The target, a KTSC domain-containing protein from Hyphomicrobiales: MPSHLIKRTDYDPETRTLSVWLVTSENRYDYDDVPPETYAAFRRAFSKGRFFNRHIRDRFRFRVSRPG

The starting design, a 91-residue minibinder: EIEIKAKRDIKNKKLTVTVGDETKTYDFEYEGNVSFTYDKDKATLSMFLDGEYIGRMYIAKDQDLSEKDIMDAIDIHIDGLYDILEDRENQ

Co-folded model of the target and the binder:
Amino acid sequence: MPSHLIKRTDYDPETRTLSVWLVTSENRYDYDDVPPETYAAFRRAFSKGRFFNRHIRDRFRFRVSRPG
Amino acid sequence: EIEIKAKRDIKNKKLTVTVGDETKTYDFEYEGNVSFTYDKDKATLSMFLDGEYIGRMYIAKDQDLSEKDIMDAIDIHIDGLYDILEDRENQ
């Protein structure tokens, strides 16, 4: 089954931050120092979940950003 | 130090993860045993299948993480495990 945990993603090219929202949490997870070319490849990936797990999840450090 | 416990209920296809006082149960169709370690000094959350390393997540070192924060990161690991296992099945 493809991943269903990731609800939404967004990318800020000025800060190189990839933001990921999970279905089960109101928190946002901000991945640091994600190159623009990596984000472009992620957007075009046939399976975004597999791309995330292969190229982002265990390579870039993230912060938890809480609403409020 | 944060203790992470993972119990597989293979019969009912469930995985129950406990991080301190936080507990969460997942539908989990694969039969392998899963374990997690959190290295607080390196801010690294690692996942193992049947004792074999299968994945790692790096969390910001300057953030104080709650048990809930670690549980939320485990959600991401469990999501990634499905993709990794699916890749192995397609080999």

The site had two main parts. Binder strand 6 and the loop after it ran along target residues R61 to V64, with backbone hydrogen bonds from binder Y58 and A60 to target F62. Binder helix 1 lay across the target's hydrophobic L5, L22 and F52 and formed salt bridges with its R50, R54 and R66. All structures and binding effects described here were predicted by a model, and none was measured. Each mutant was compared with the reference, the best design up to that point, which at first was the starting design.

The first mutant was K42->M + R56->H. Binder K42, in a loop, had only grazed target R61, and R56, on strand 6, had grazed target R57 and D58. The pair scored about level with the reference and was not kept. M42 made a backbone hydrogen bond to target R61, and H56 hydrogen-bonded to the backbone of target D58, while binder D87 lost its salt bridge with target R50. The gains and the loss may have cancelled.

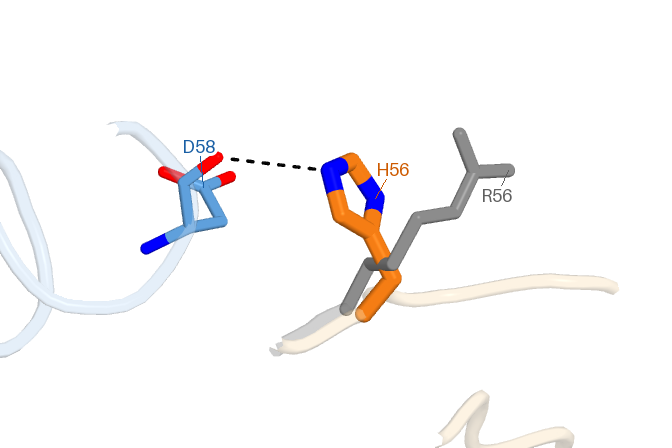
R56->H beside target D58, with the old side chain gray, the new one orange and the target blue. Here and below, any dashes link polar atoms that lie close in one sampled model; the text follows the consensus of the predictions, so the two can differ.

R56->Y + D87->Q changed the same lightly engaged arginine, along with a helix 1 aspartate that paired with target R50 and R54. This mutant came out behind in the prediction, and its position on the target was uncertain. Neutral glutamine cannot form salt bridges, which may have mattered, but the tyrosine could also have contributed.

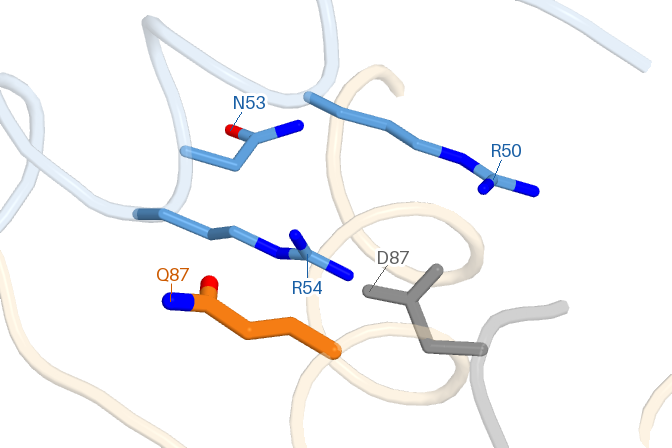
D87->Q with target R50, N53 and R54, the mutant laid onto the earlier design's pose.

In M57->Y + K61->Y, the strand methionine had rested against target R57 and F62, and the loop lysine had sat near the like-charged target R61. The result scored far below the reference, with no reliable binding mode. A rigid ring may not fit where flexible methionine did, although neither mutation was tested alone.

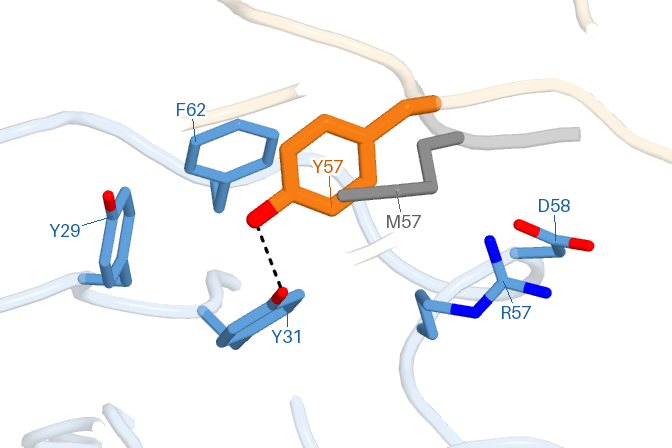
M57->Y among target Y29, Y31, R57, D58 and F62.

R56->F + D79->E put a ring at the strand position that brushed target R57 and D58, and lengthened a helix acid that hydrogen-bonded to target S3 and touched L5. It scored below the reference. F56 lay against target D58, and E79 kept target L5 but lost S3. That loss alone is not a secure explanation, since the ring at 56 may have carried its own cost.

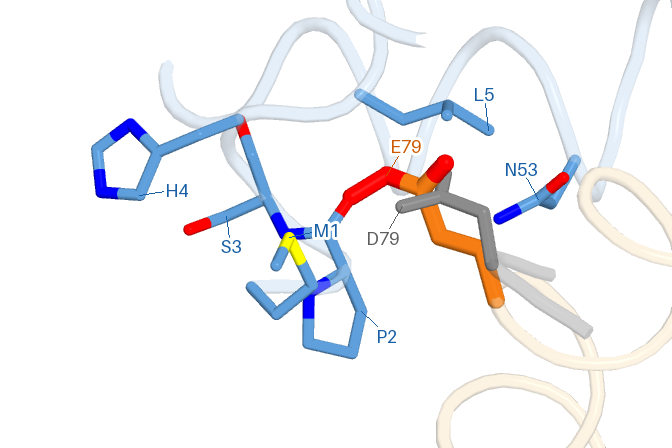
D79->E near target M1, P2, S3, H4, L5 and N53.

I76->K + D83->N altered the binding face of helix 1. I76 had nestled against target L22, F52 and R57, while D83 had touched target R50 and hydrogen-bonded to N53. The mutant came out far behind in the prediction and could not be placed with confidence. A positive charge between hydrophobic side chains and an arginine is a plausible cause, though removing the acid near target R50 may have added to it.

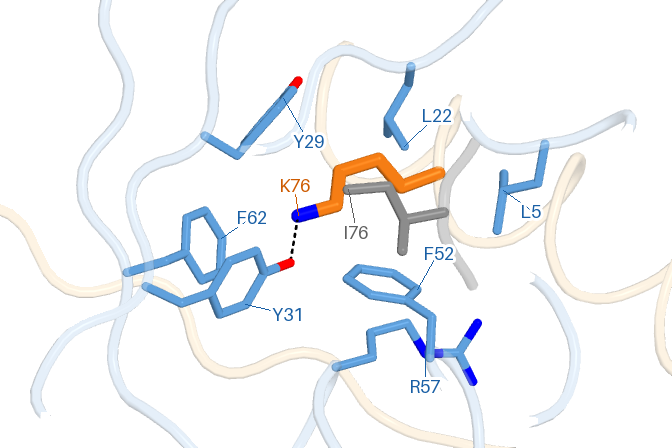
I76->K with target L5, L22, Y29, Y31, F52, R57 and F62.

D62->Y + Q63->R lay in the loop after strand 6. D62 had formed a salt bridge with target R63, and Q63 had touched that arginine and hydrogen-bonded to the backbone of target V64. This pair scored far below the reference, and no dependable complex emerged. Removing an acid and adding a base beside target R63 probably turned attraction into repulsion.

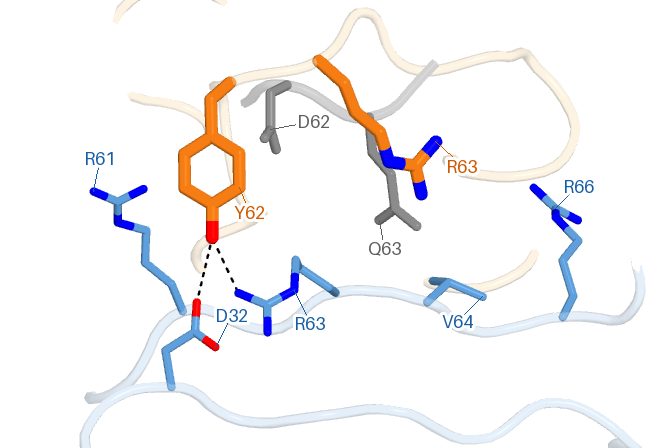
D62->Y + Q63->R with target D32, R61, R63, V64 and R66.

D79->Y replaced only the aspartate that met target S3 and L5. It came out about even with the reference and was not adopted. Y79 leaned on target T24, and binder K68 reached target R66, but binder Q63 lost its hold on target V64. The contacts seemed to be redistributed without net benefit.

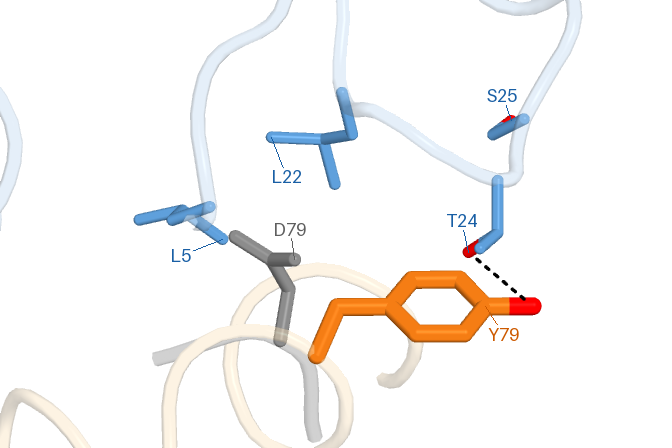
D79->Y with target L5, L22, T24 and S25, the old binder laid onto the new pose.

D75->L replaced a helix 1 side chain that hydrogen-bonded to target T24. The prediction was essentially unchanged, and the reference stayed. Leucine touched target L5 and T24, so hydrophobic contact may have made up for the missing bond.

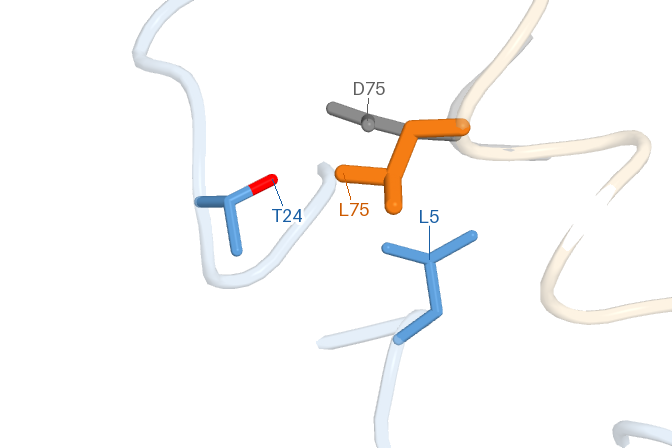
D75->L beside target L5 and T24.

D75->T exchanged that same partner of target T24 for a small, neutral residue. It too scored level with the reference. Threonine touched T24 without the hydrogen bond, and binder D87 lost its salt bridge with target R50. Together with the leucine, this suggested that position 75 did not need an acid.

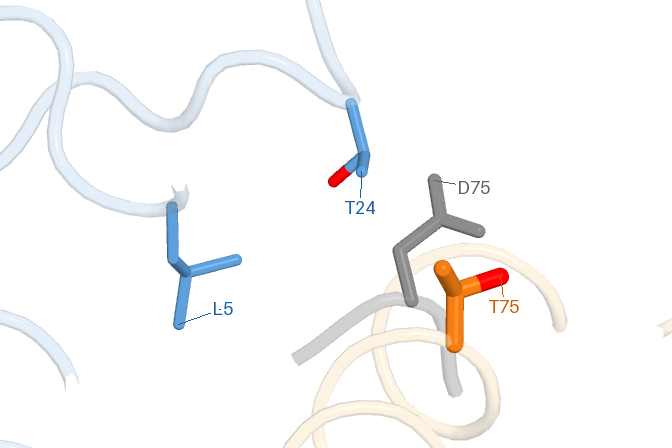
D75->T beside target L5 and T24.

K24->Y + G80->N changed residues in only faint contact: K24 on strand 3 with target T24, and G80 on helix 1 with target N53 and R57. The mutant fell far behind in the prediction, with no trustworthy placement. Glycine may have let the helix approach closely, leaving no room for asparagine, but its effect could not be separated from that of the tyrosine.

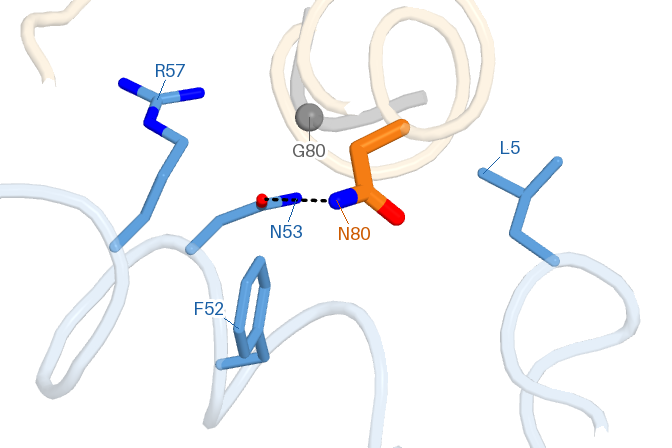
G80->N with target L5, F52, N53 and R57.

R56->L + Y82->Q replaced the arginine that skimmed target R57 and D58, and a helix tyrosine that lay on target M1 and P2 and hydrogen-bonded to the M1 backbone. It roughly matched the reference and was set aside. L56 remained marginal and Q82 made no lasting contact, while binder K61 and L65 picked up target R61 and V64, respectively. The tyrosine's contacts appeared dispensable.

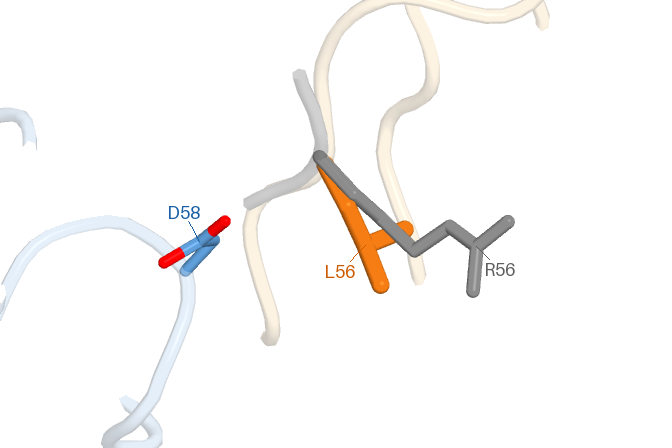
R56->L beside target D58.

A60->W enlarged the loop alanine that paired through its backbone with target F62 and touched R63. It scored below the reference, and the model could not settle where it sat. The large ring may have crowded a spot where the two backbones needed to lie close together.

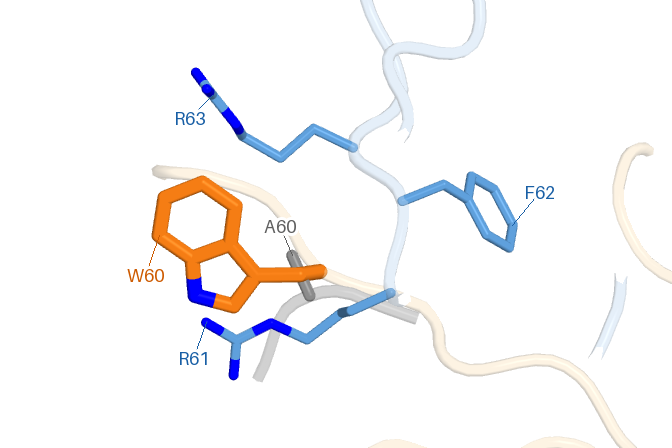
A60->W with target R61, F62 and R63.

Y82->N changed the tyrosine on target M1 and P2 with no accompanying mutation. It scored about the same as the reference and was not kept. Asparagine found no stable partner, which supported the inference that this contact with the target's N-terminus contributed little.

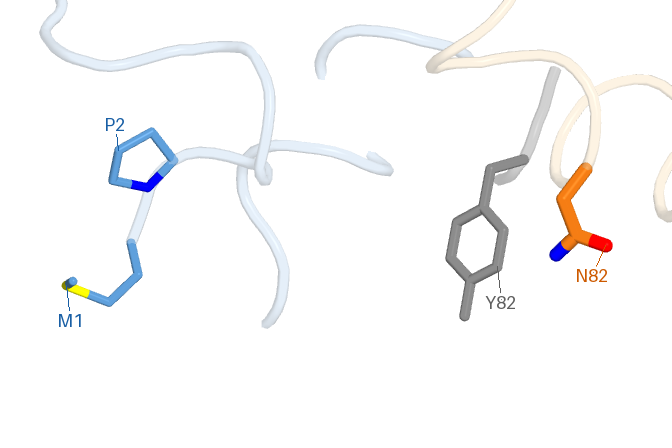
Y82->N near target M1 and P2.

K42->Q + A60->W altered the loop lysine that grazed target R61 and the alanine beside target F62 and R63. The pair came out far behind in the prediction, without a reliable placement. Crowding by tryptophan was again a likely factor, but no contact explained why this mutant fared worse than A60->W alone.

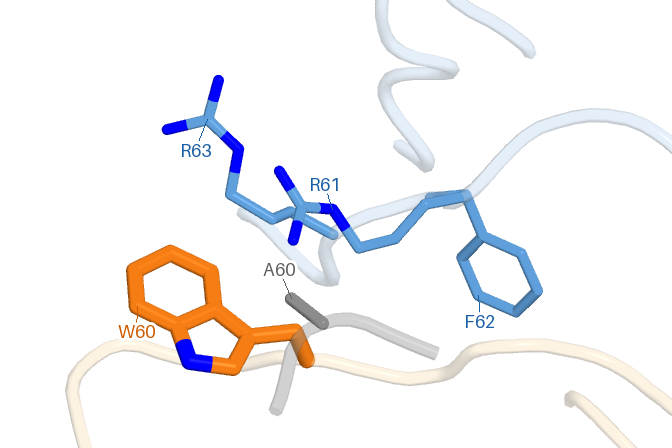
A60->W in the double mutant, with target R61, F62 and R63.

D69->E + D79->Y changed two helix 1 aspartates: D69 had formed a salt bridge with target R66, and D79 had met target S3 and L5. The mutant scored above the reference and took its place. E69 kept the salt bridge and also lay against R66, while Y79 rested on target L5. Binder D64 and L65 gained contacts with target R66 and V64, respectively. Since D79->Y alone had made no clear difference, the longer reach of glutamate probably mattered, either by itself or together with the tyrosine.

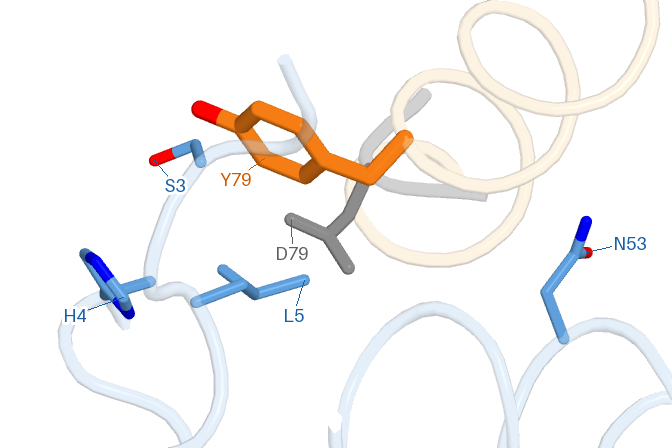
D79->Y with target S3, H4, L5 and N53.

I59->W, made on this new reference, replaced a strand 6 isoleucine that touched target F62 and made a backbone hydrogen bond to target R61. It came out far ahead in the prediction and became the reference. W59 stayed against F62 without that bond, while binder R56 and Y58 gained hydrogen bonds to the backbone of target D58 and R59, respectively. Binder K61 no longer sat near the like-charged target R61. The broad ring may have suited the phenylalanine and seated the whole strand more favorably.

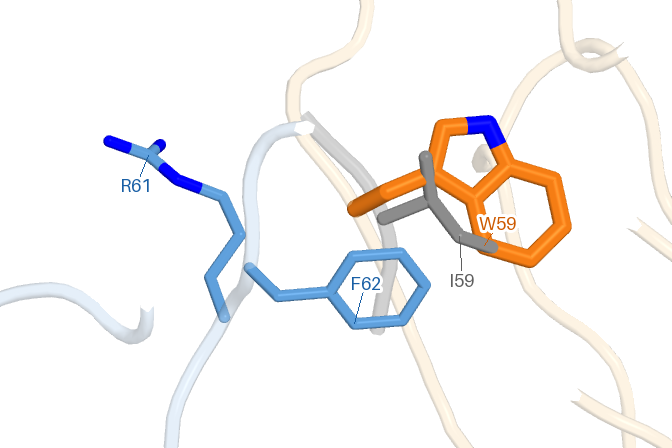
I59->W beside target R61 and F62.

I70->F + D83->L lay in helix 1. I70 had no persistent contact with the target, while D83 in this reference formed a salt bridge with target R50 and a hydrogen bond to N53. The pair scored above the reference, and both mutations were carried forward. L83 lay against target M1, G49 and R50, and binder D87 also came to rest on R50, while F70 still had no regular target partner. Nonpolar contact may have outweighed the lost polar bonds, though phenylalanine could have helped from within the binder.

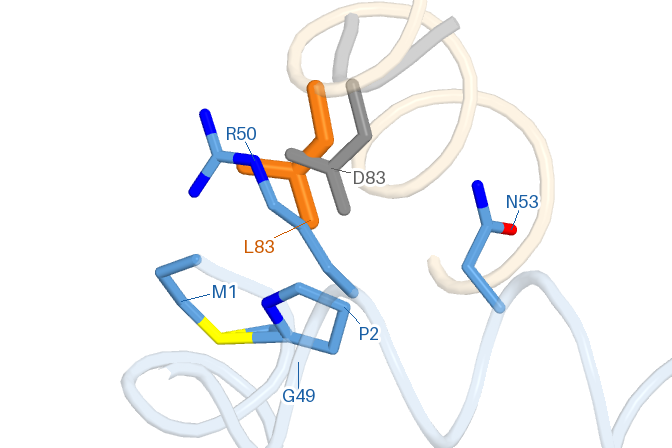
D83->L with target M1, P2, G49, R50 and N53.

L65->F put a ring in place of a loop leucine that by then touched target F62. This mutant came out behind in the prediction and was dropped. F65 only brushed target R66, and binder Y58, E69 and D72 lost interactions with target R61, N27 and L22, respectively. The ring probably did not fit the space that leucine had filled and disturbed its neighbors.

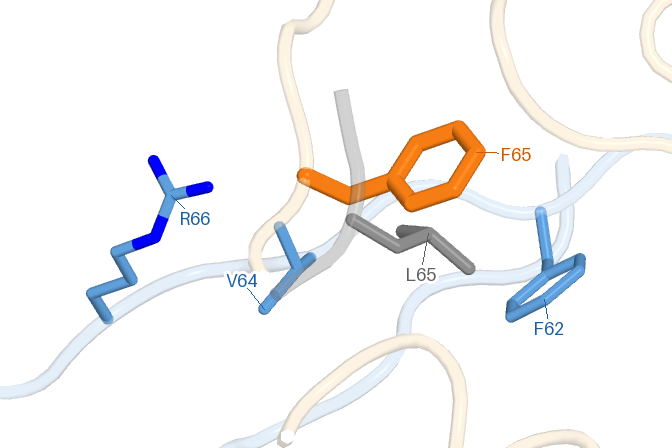
L65->F with target F62, V64 and R66.

The best design overall carried I59->W + D69->E + I70->F + D79->Y + D83->L. It scored far above the starting design, and its interface was predicted with confidence.

The final sequence: EIEIKAKRDIKNKKLTVTVGDETKTYDFEYEGNVSFTYDKDKATLSMFLDGEYIGRMYWAKDQDLSEKEFMDAIDIHIYGLYLILEDRENQ

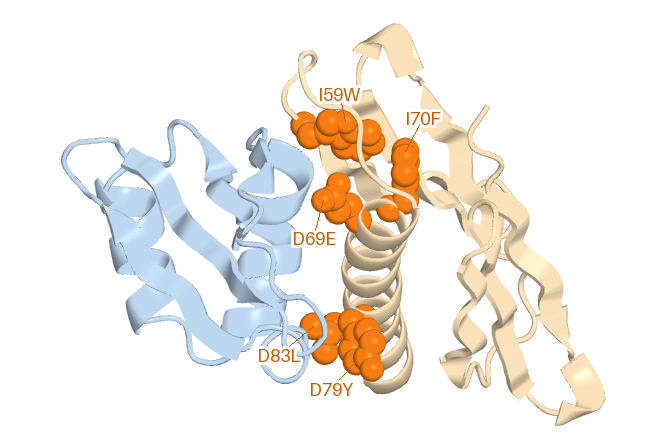
The whole final complex, with the target pale blue, the binder pale orange and the side chains that differ from the start as orange spheres.

The predictions favored a binder that paired a strand with the target around F62 and surrounded that phenylalanine with hydrophobic side chains: methionine at binder position 57, tryptophan at 59 and leucine at 65, with a small alanine at 60. Tryptophan at 59 was the one gain traced to a single mutation. On helix 1, they favored a hydrophobic residue at 76 against target L22 and glycine at 80, and accepted tyrosine at 79 on target L5 and leucine at 83 near target M1 and R50, though this evidence came mostly from paired mutations. Acids faced the target's arginines, with binder D62 at R63, the longer E69 at R66, and E86 and D87 at R50. Binder positions 75 and 82 tolerated change. The predictions disfavored bulky rings at 60 and 65 and, judging from double mutants only, rings such as tyrosine or phenylalanine at 56 and 57, a larger residue at 80, and positive charge at 63 or 76.